The target is bacterial thioredoxin, a small protein that reduces disulfide bonds. Its sequence: MTDKSILLRCIHCRTINRVATGRLTDNPKCGKCKTFLEFPDRPVDVTAANFDQEILVWPGVVLVEFWASWCGACRMISPAIDELARERPGLLKVAKINVDYESSLGARFGIKATPTFLLYQNGRKLNEIAGALPKTDLERWIDSSIRN

The starting design is an 82-residue minibinder: MKKEDVKKAYLVKEYDPLKLRDVYSLYLLLKNGSVPVLTFSYDEKNIDNILSIHKDIIGDDYEIIKEYSYEEAIKIIEEKNK

The two are predicted to dock like this:
Amino acid sequence: MTDKSILLRCIHCRTINRVATGRLTDNPKCGKCKTFLEFPDRPVDVTAANFDQEILVWPGVVLVEFWASWCGACRMISPAIDELARERPGLLKVAKINVDYESSLGARFGIKATPTFLLYQNGRKLNEIAGALPKTDLERWIDSSIRN
Amino acid sequence: MKKEDVKKAYLVKEYDPLKLRDVYSLYLLLKNGSVPVLTFSYDEKNIDNILSIHKDIIGDDYEIIKEYSYEEAIKIIEEKNK
Repeated sequence: MTDKSILLRCIHCRTINRVATGRLTDNPKCGKCKTFLEFPDRPVDVTAANFDQEILVWPGVVLVEFWASWCGACRMISPAIDELARERPGLLKVAKINVDYESSLGARFGIKATPTFLLYQNGRKLNEIAGALPKTDLERWIDSSIRN
Repeated sequence: MKKEDVKKAYLVKEYDPLKLRDVYSLYLLLKNGSVPVLTFSYDEKNIDNILSIHKDIIGDDYEIIKEYSYEEAIKIIEEKNK
């Protein structure tokens, strides 16, 4: 795994760039427009307005969490979700959708419980699971879903 | 989610820090170990309706956990899962 690379979409020109993981700290630039490439190291707040950009057209793996303020289980796992986003920059993007404010997305995906996790890769839904899980179980679920 | 996936259900009274009021939430412990919150109400009078609507998933086999913080309710659920 020493030669791993990731795909990053330029925020300016939308060109997809391949960047070696060992060069992420070098402030890589888009090969086309020279804008600095960004990659999230914390969960991204997703709404109906940015759903396509943050999830569907994102070229890598996205863990999507539907959550709510009234959801105690969601609050319990929030530190683990933050850790996943920070520990796998570029390899795993984490998106959070607050169902209190995004009822249309909740309805679109038939969300009946919180937290509910969706896993996307290259705009394709790979898997779905409802309920809070220990971090290690969630990681296994993610990894097994990617392998098929 | 189906009744066969559910190990135990819990009706939990806890505090919603955003709305600054008590909330009554229906927690499930699934056989795969996950803990979803299926539904909620801020009004205690809606509890019977919540239980009736979800009877196909929980039946009559649920435990009431009242007046606990979210952390305490989760601990109780986790301890009973052992």

The site on the target is mostly loops, around W70, T114 and A132, with a helical stretch bearing R75 and M76. Every structure and binding outcome here is computed, with no measurement behind it. Mutations are always in the binder, and each variant is built on and compared with the incumbent, the best design so far.

Binder D16 rests against target W70, while binder V37 contacts target W70 and C71 and shares a backbone hydrogen bond with T114. Is D16S/V37L affinity-enhancing, affinity-reducing or neutral?

Prediction: Strongly affinity-reducing. No reliable bound structure emerges. Leucine may crowd the site, but the two mutations cannot be separated here.

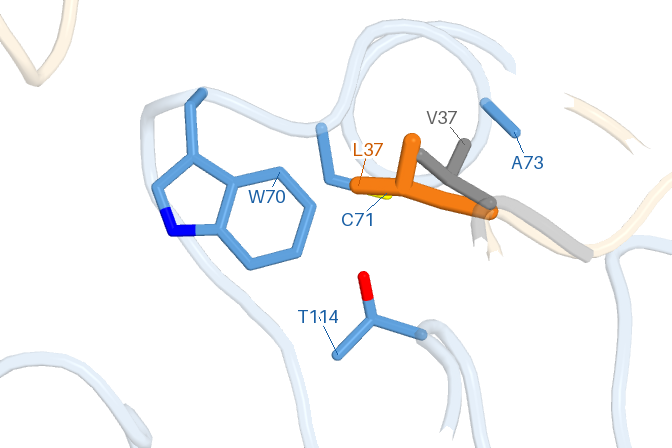
V37L overlaid on the incumbent's pose near target W70, C71 and T114, with the old side chain gray, the new one orange and target residues blue. The close-ups each come from a single predicted structure, whose polar contacts are dashed; the discussion ignores those that don't recur across predictions.

In the binder's loops, P17 meets target R75, V35 pairs backbones with target A132, and P36 lies on target A130 and G131. Would P17F/V35S/P36K raise or lower binding?

Prediction: Lower it sharply, most likely. The binder's placement becomes uncertain. Losing two rigid prolines could loosen these loops, though no single mutation can be blamed.

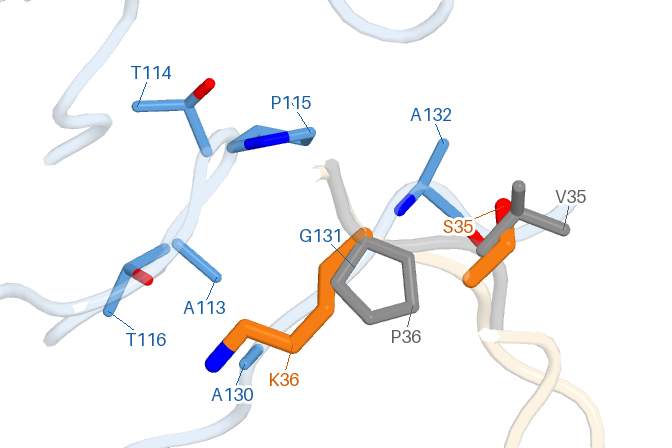
P36K and V35S overlaid on the incumbent's pose near target A130, G131 and A132.

Y70, in the binder's second helix, lies against target G72, R75 and M76 and hydrogen-bonds to the backbone there. Would Y70R compromise the binder's hold?

Prediction: Yes, it likely would. No dependable complex is found, perhaps because flexible, charged arginine sits poorly beside the target's positive R75.

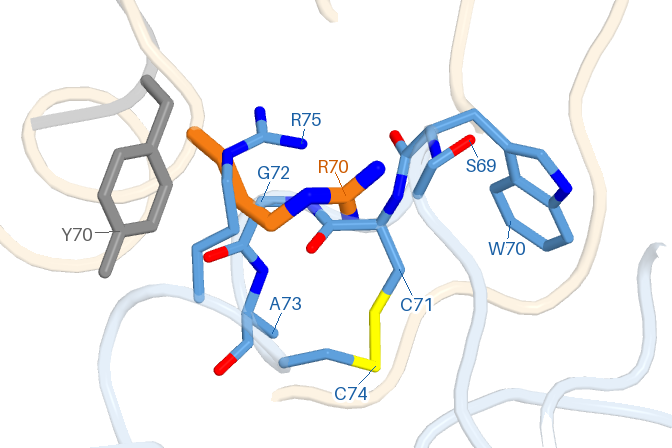
Y70R overlaid on the incumbent's pose near target G72 and R75.

Binder loop residue N32 only grazes target I129 and L133. How does N32Q look for binding?

Prediction: Very poor; binding is expected to deteriorate greatly. The binder has no clear placement, which such faint contacts do not explain.

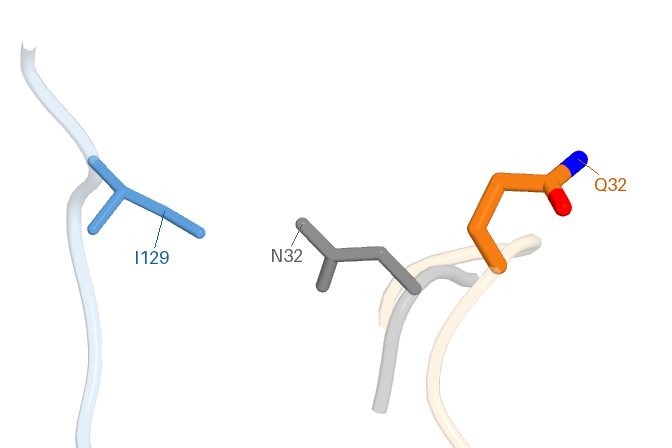
N32Q overlaid on the incumbent's pose beside target I129.

Binder S34 hydrogen-bonds to the target's A130 backbone, binder Y42 brushes target W70, and binder Y70 lies on the target helix. How should S34Q/Y42F/Y70I be classified?

Prediction: Strongly affinity-reducing. No trustworthy arrangement appears. Glutamine may be too long for serine's place in the loop, but the other mutations could contribute.

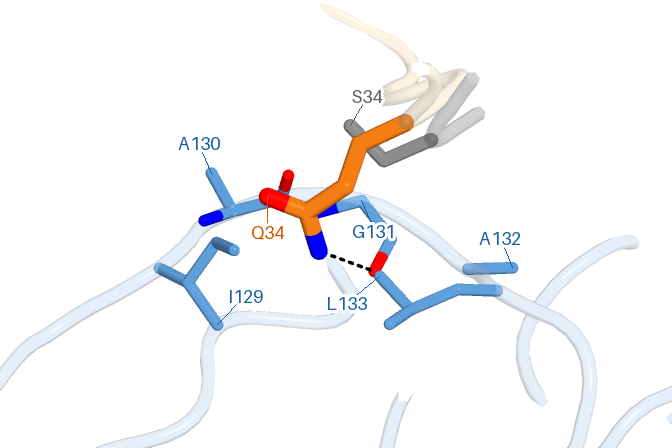
S34Q beside target A130, G131 and L133.

Binder D16, on the first strand, touches target W70, and binder V35 bonds to the backbone of target A132. Would D16R/V35L raise or lower binding?

Prediction: Probably lower it a great deal. The complex is poorly defined. Charge reversal near target R75 is a plausible cause, though it is not tested alone.

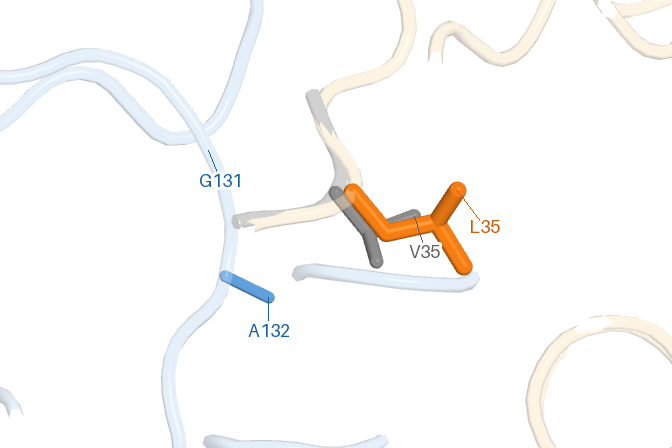
V35L overlaid on the incumbent's pose near target G131 and A132.

S25, on the binder's second strand, scarcely reaches target W70. Would S25I weaken the hold?

Prediction: Yes, probably severely. No convincing bound structure forms. Bulkier isoleucine may take up room that the tryptophan needs.

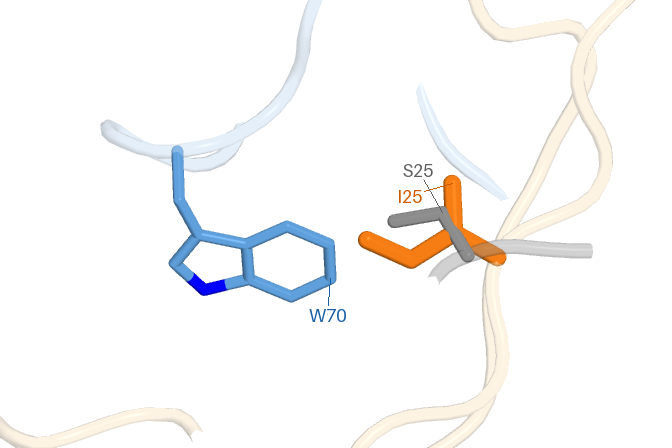
S25I beside target W70.

The binder's own A73, in its second helix, makes no lasting contact with the target. How does A73L look?

Prediction: Promising; modelled binding improves, and this variant becomes the incumbent. Leucine makes no steady contact either, but binder Y27 now presses against target G72. The benefit may be indirect, through packing within the binder.

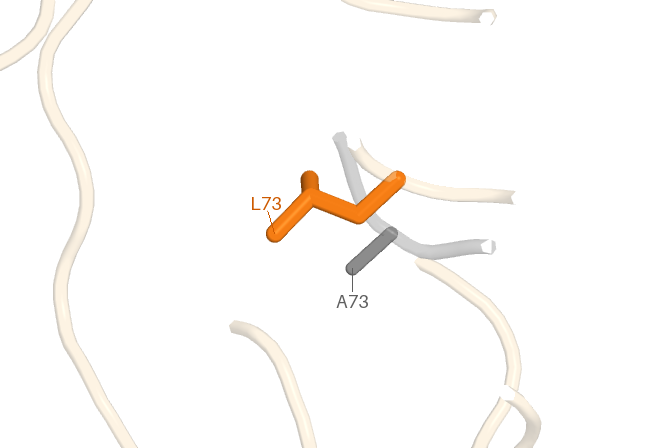
A73L, with no target residue close enough to be drawn.

Binder V35 holds target A132 backbone to backbone. Is V35I enhancing, reducing or neutral for affinity?

Prediction: About neutral, so the incumbent stays. The bond survives, presumably because it needs no particular side chain, although binder Y70 loses a hydrogen bond to the target's R75 backbone.

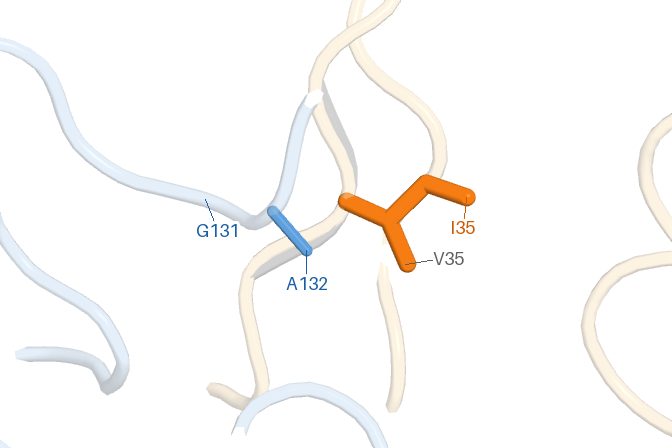
V35I beside target G131 and A132.

Binder P36 covers target A130 and G131, while binder Y70 hydrogen-bonds to the backbone of target G72, R75 and M76. Would P36D/Y70F raise or lower binding?

Prediction: Lower it steeply, most likely. No reliable complex remains. Burying aspartate's charge could be costly, as could losing tyrosine's hydroxyl; their shares are unknown.

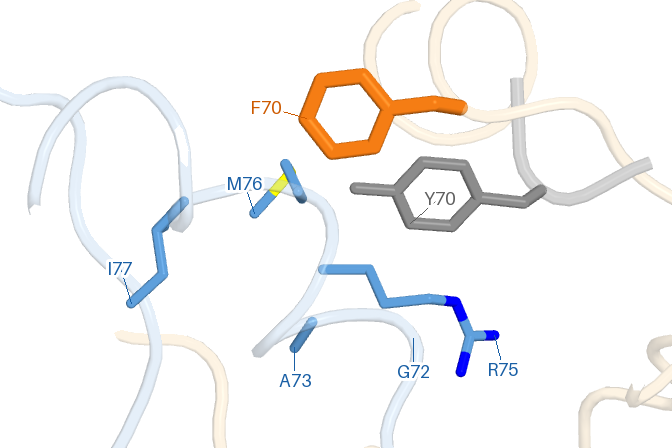
Y70F overlaid on the incumbent's pose near target G72, R75 and M76.

Binder loop residue V37 nestles against target W70 and C71 and pairs backbones with T114. Would V37L alone compromise the hold?

Prediction: Yes, likely badly. This mutation is enough to leave the binder without a clear placement, suggesting a space too tight for one more carbon.

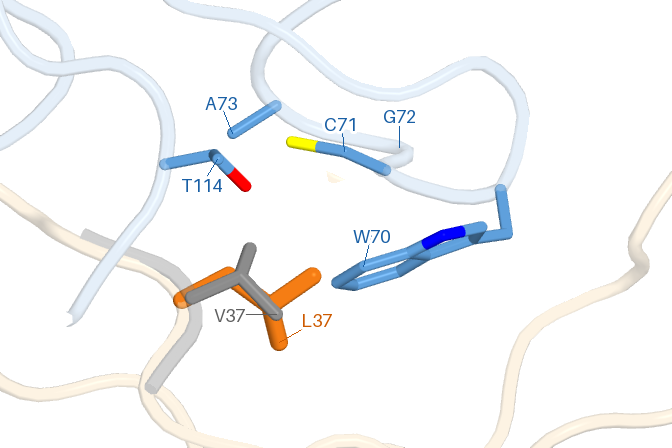
V37L beside target W70, C71 and T114.

The binder's first residue, M1, lightly brushes target A113 and A130. How does M1A look for binding?

Prediction: Very poor; computed binding falls far. The bound arrangement becomes uncertain, and these marginal contacts do not account for it.

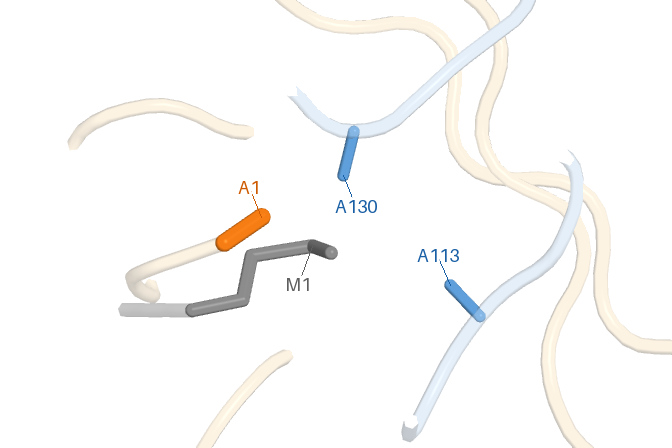
M1A near target A113 and A130.

Binder Y70 both touches and hydrogen-bonds to target G72, R75 and M76. How should Y70L be classified?

Prediction: Affinity-reducing. Leucine still meets target G72 and M76 but loses R75 and the hydrogen bonds. Nonpolar contact alone seems not to replace tyrosine in this setting.

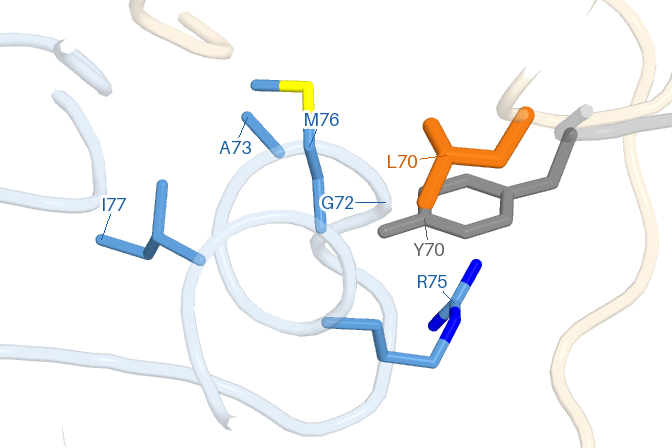
Y70L beside target G72, R75 and M76.

Binder loop residue S34 bonds to the target's A130 backbone and touches G131 and L133. Relative to the incumbent, would S34N raise or lower binding?

Prediction: Lower it, most likely. Asparagine keeps the same contacts, so they do not explain the decline. Smaller serine may simply fit more comfortably.

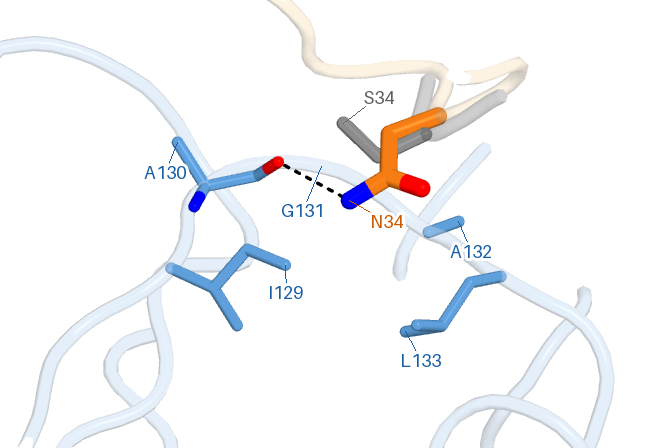
S34N beside target A130, G131 and L133.

E14, on the binder's first strand, forms a salt bridge with target R75. Would E14D compromise the hold?

Prediction: Unlikely; the hold probably tightens, and E14D is carried forward. The salt bridge persists, while binder Y70 loses its hydrogen bonds to the backbone of target R75 and M76. The shorter acid may favor a slightly different seating against the helix.

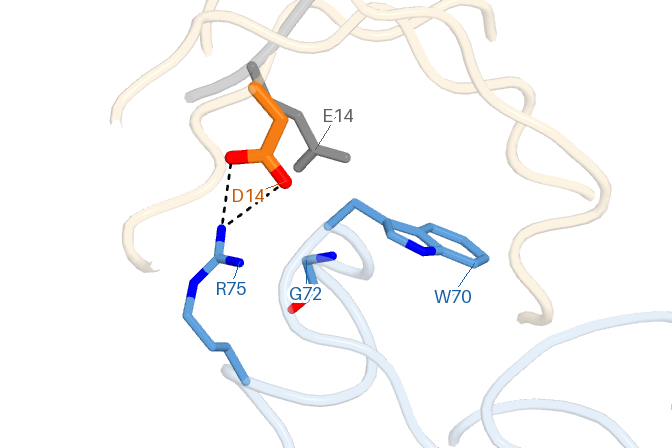
E14D near target W70, G72 and R75.

Binder V35 pairs backbones with target A132, and binder Y70 now just leans on target M76. How does V35L/Y70N look?

Prediction: Promising; binding is expected to improve, and both mutations join the incumbent. Both positions keep those contacts. Binder Y68 gains packing and a hydrogen bond at target G72, and binder L73 reaches target M76. Removing the large ring may let these neighbors approach, though neither mutation is tested alone.

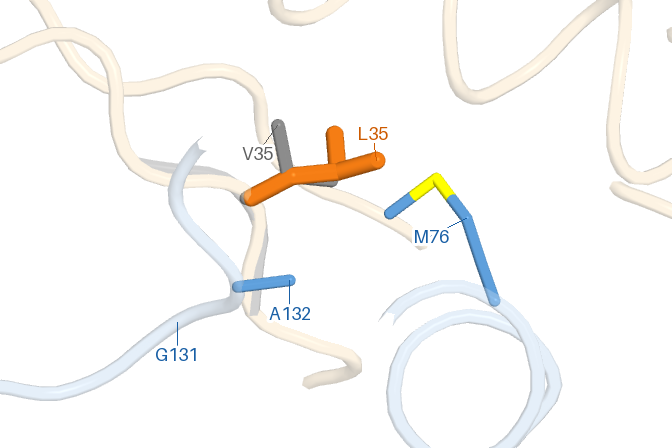
V35L near target M76, G131 and A132.

Binder V37 still sits against target W70 and C71, its backbone bonded to T114. Is V37Y affinity-enhancing, affinity-reducing or neutral?

Prediction: Strongly affinity-reducing. As with leucine, no dependable complex emerges, reinforcing the inference that larger side chains do not fit here.

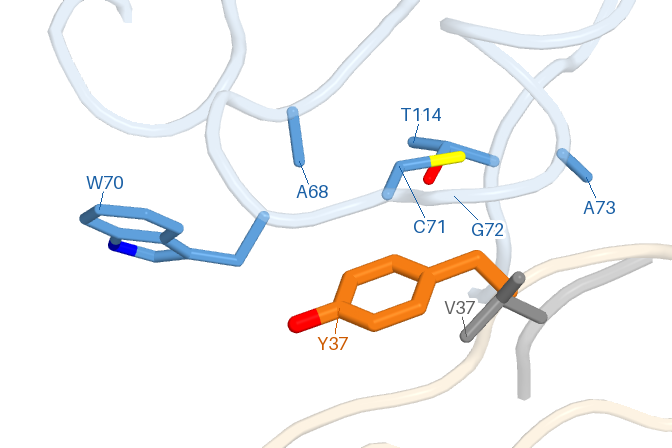
V37Y beside target W70, C71 and T114.

Binder P17 touches target R75, binder L38 on the third strand grazes target K112 and A113, and binder loop residue Y68 contacts and hydrogen-bonds to target G72. Would P17Q/L38I/Y68V raise or lower binding?

Prediction: Raise it, most likely; all three are kept. In the binder, Q17 has no steady contact, I38 grazes the same residues, and V68 only skims target R75. Binder D16 gains a hydrogen bond to the target's W70 backbone, and binder N70 one to target R75, while binder Y15 and Y27 lose bonds to target R75 and A73, respectively. This rearrangement may underlie the gain, but no single mutation can be credited.

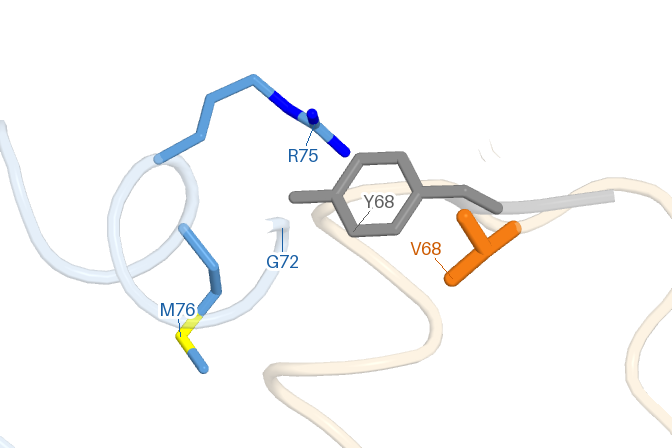
Y68V near target G72, R75 and M76.

I77, in the binder's second helix, rests on target M76, L133 and P134. Would I77Y compromise the hold?

Prediction: Yes, it likely would. Tyrosine adds contact with target A132, but binder N70 and L73 lose theirs with target M76. The larger ring may prop the helix away.

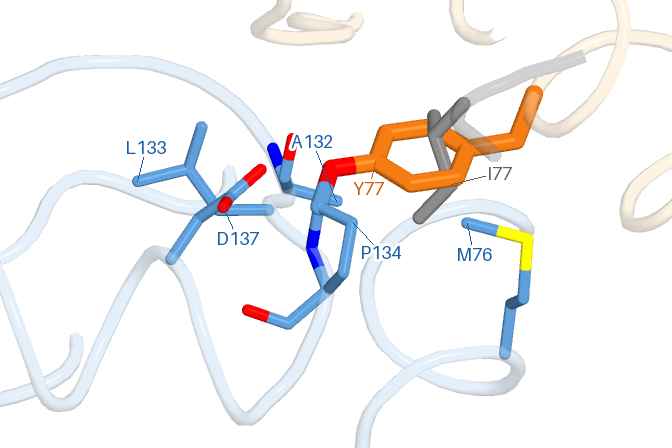
I77Y beside target M76, A132, L133 and P134.

The best design carries E14D/P17Q/V35L/L38I/Y68V/Y70N/A73L and is predicted to bind far better than the start: MKKEDVKKAYLVKDYDQLKLRDVYSLYLLLKNGSLPVITFSYDEKNIDNILSIHKDIIGDDYEIIKEVSNEELIKIIEEKNK

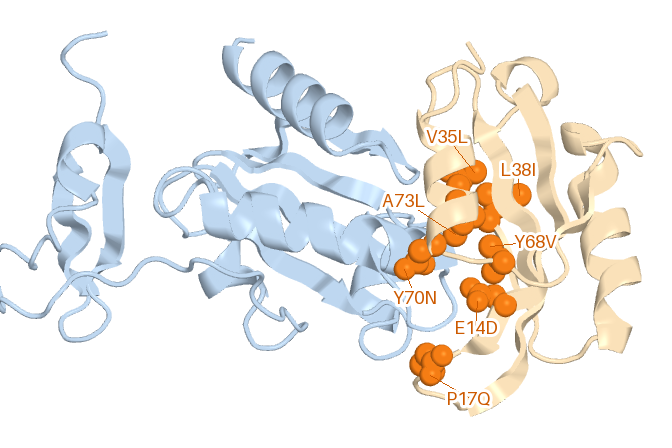
The whole final complex, with the target pale blue, the binder pale orange and side chains that differ from the start as orange spheres.

What does this target want from a binder? The predictions favor a close-fitting loop at binder positions 34 to 37, hydrogen-bonded to the target backbone at A130, A132 and T114. They prefer small serine at 34 and compact valine at 37. Proline stays at 36, though it is only ever replaced in combinations, while 35 works through its backbone and accepts valine, isoleucine or leucine.

Around target W70, the modelled interface uses binder D16 and the aromatic rings of F40 and Y42, with binder Y27 bonding to nearby target G72. Target R75 is best served by a short acid at binder position 14, with asparagine at 70 as a further partner. The binder's aliphatic L73, I74 and I77 cover target M76.

The predictions argue against extra bulk at binder positions 25, 34, 37 and 77, and against arginine or leucine at 70. They also disfavor M1A and N32Q, a reminder that residues with little target contact are not necessarily free to change.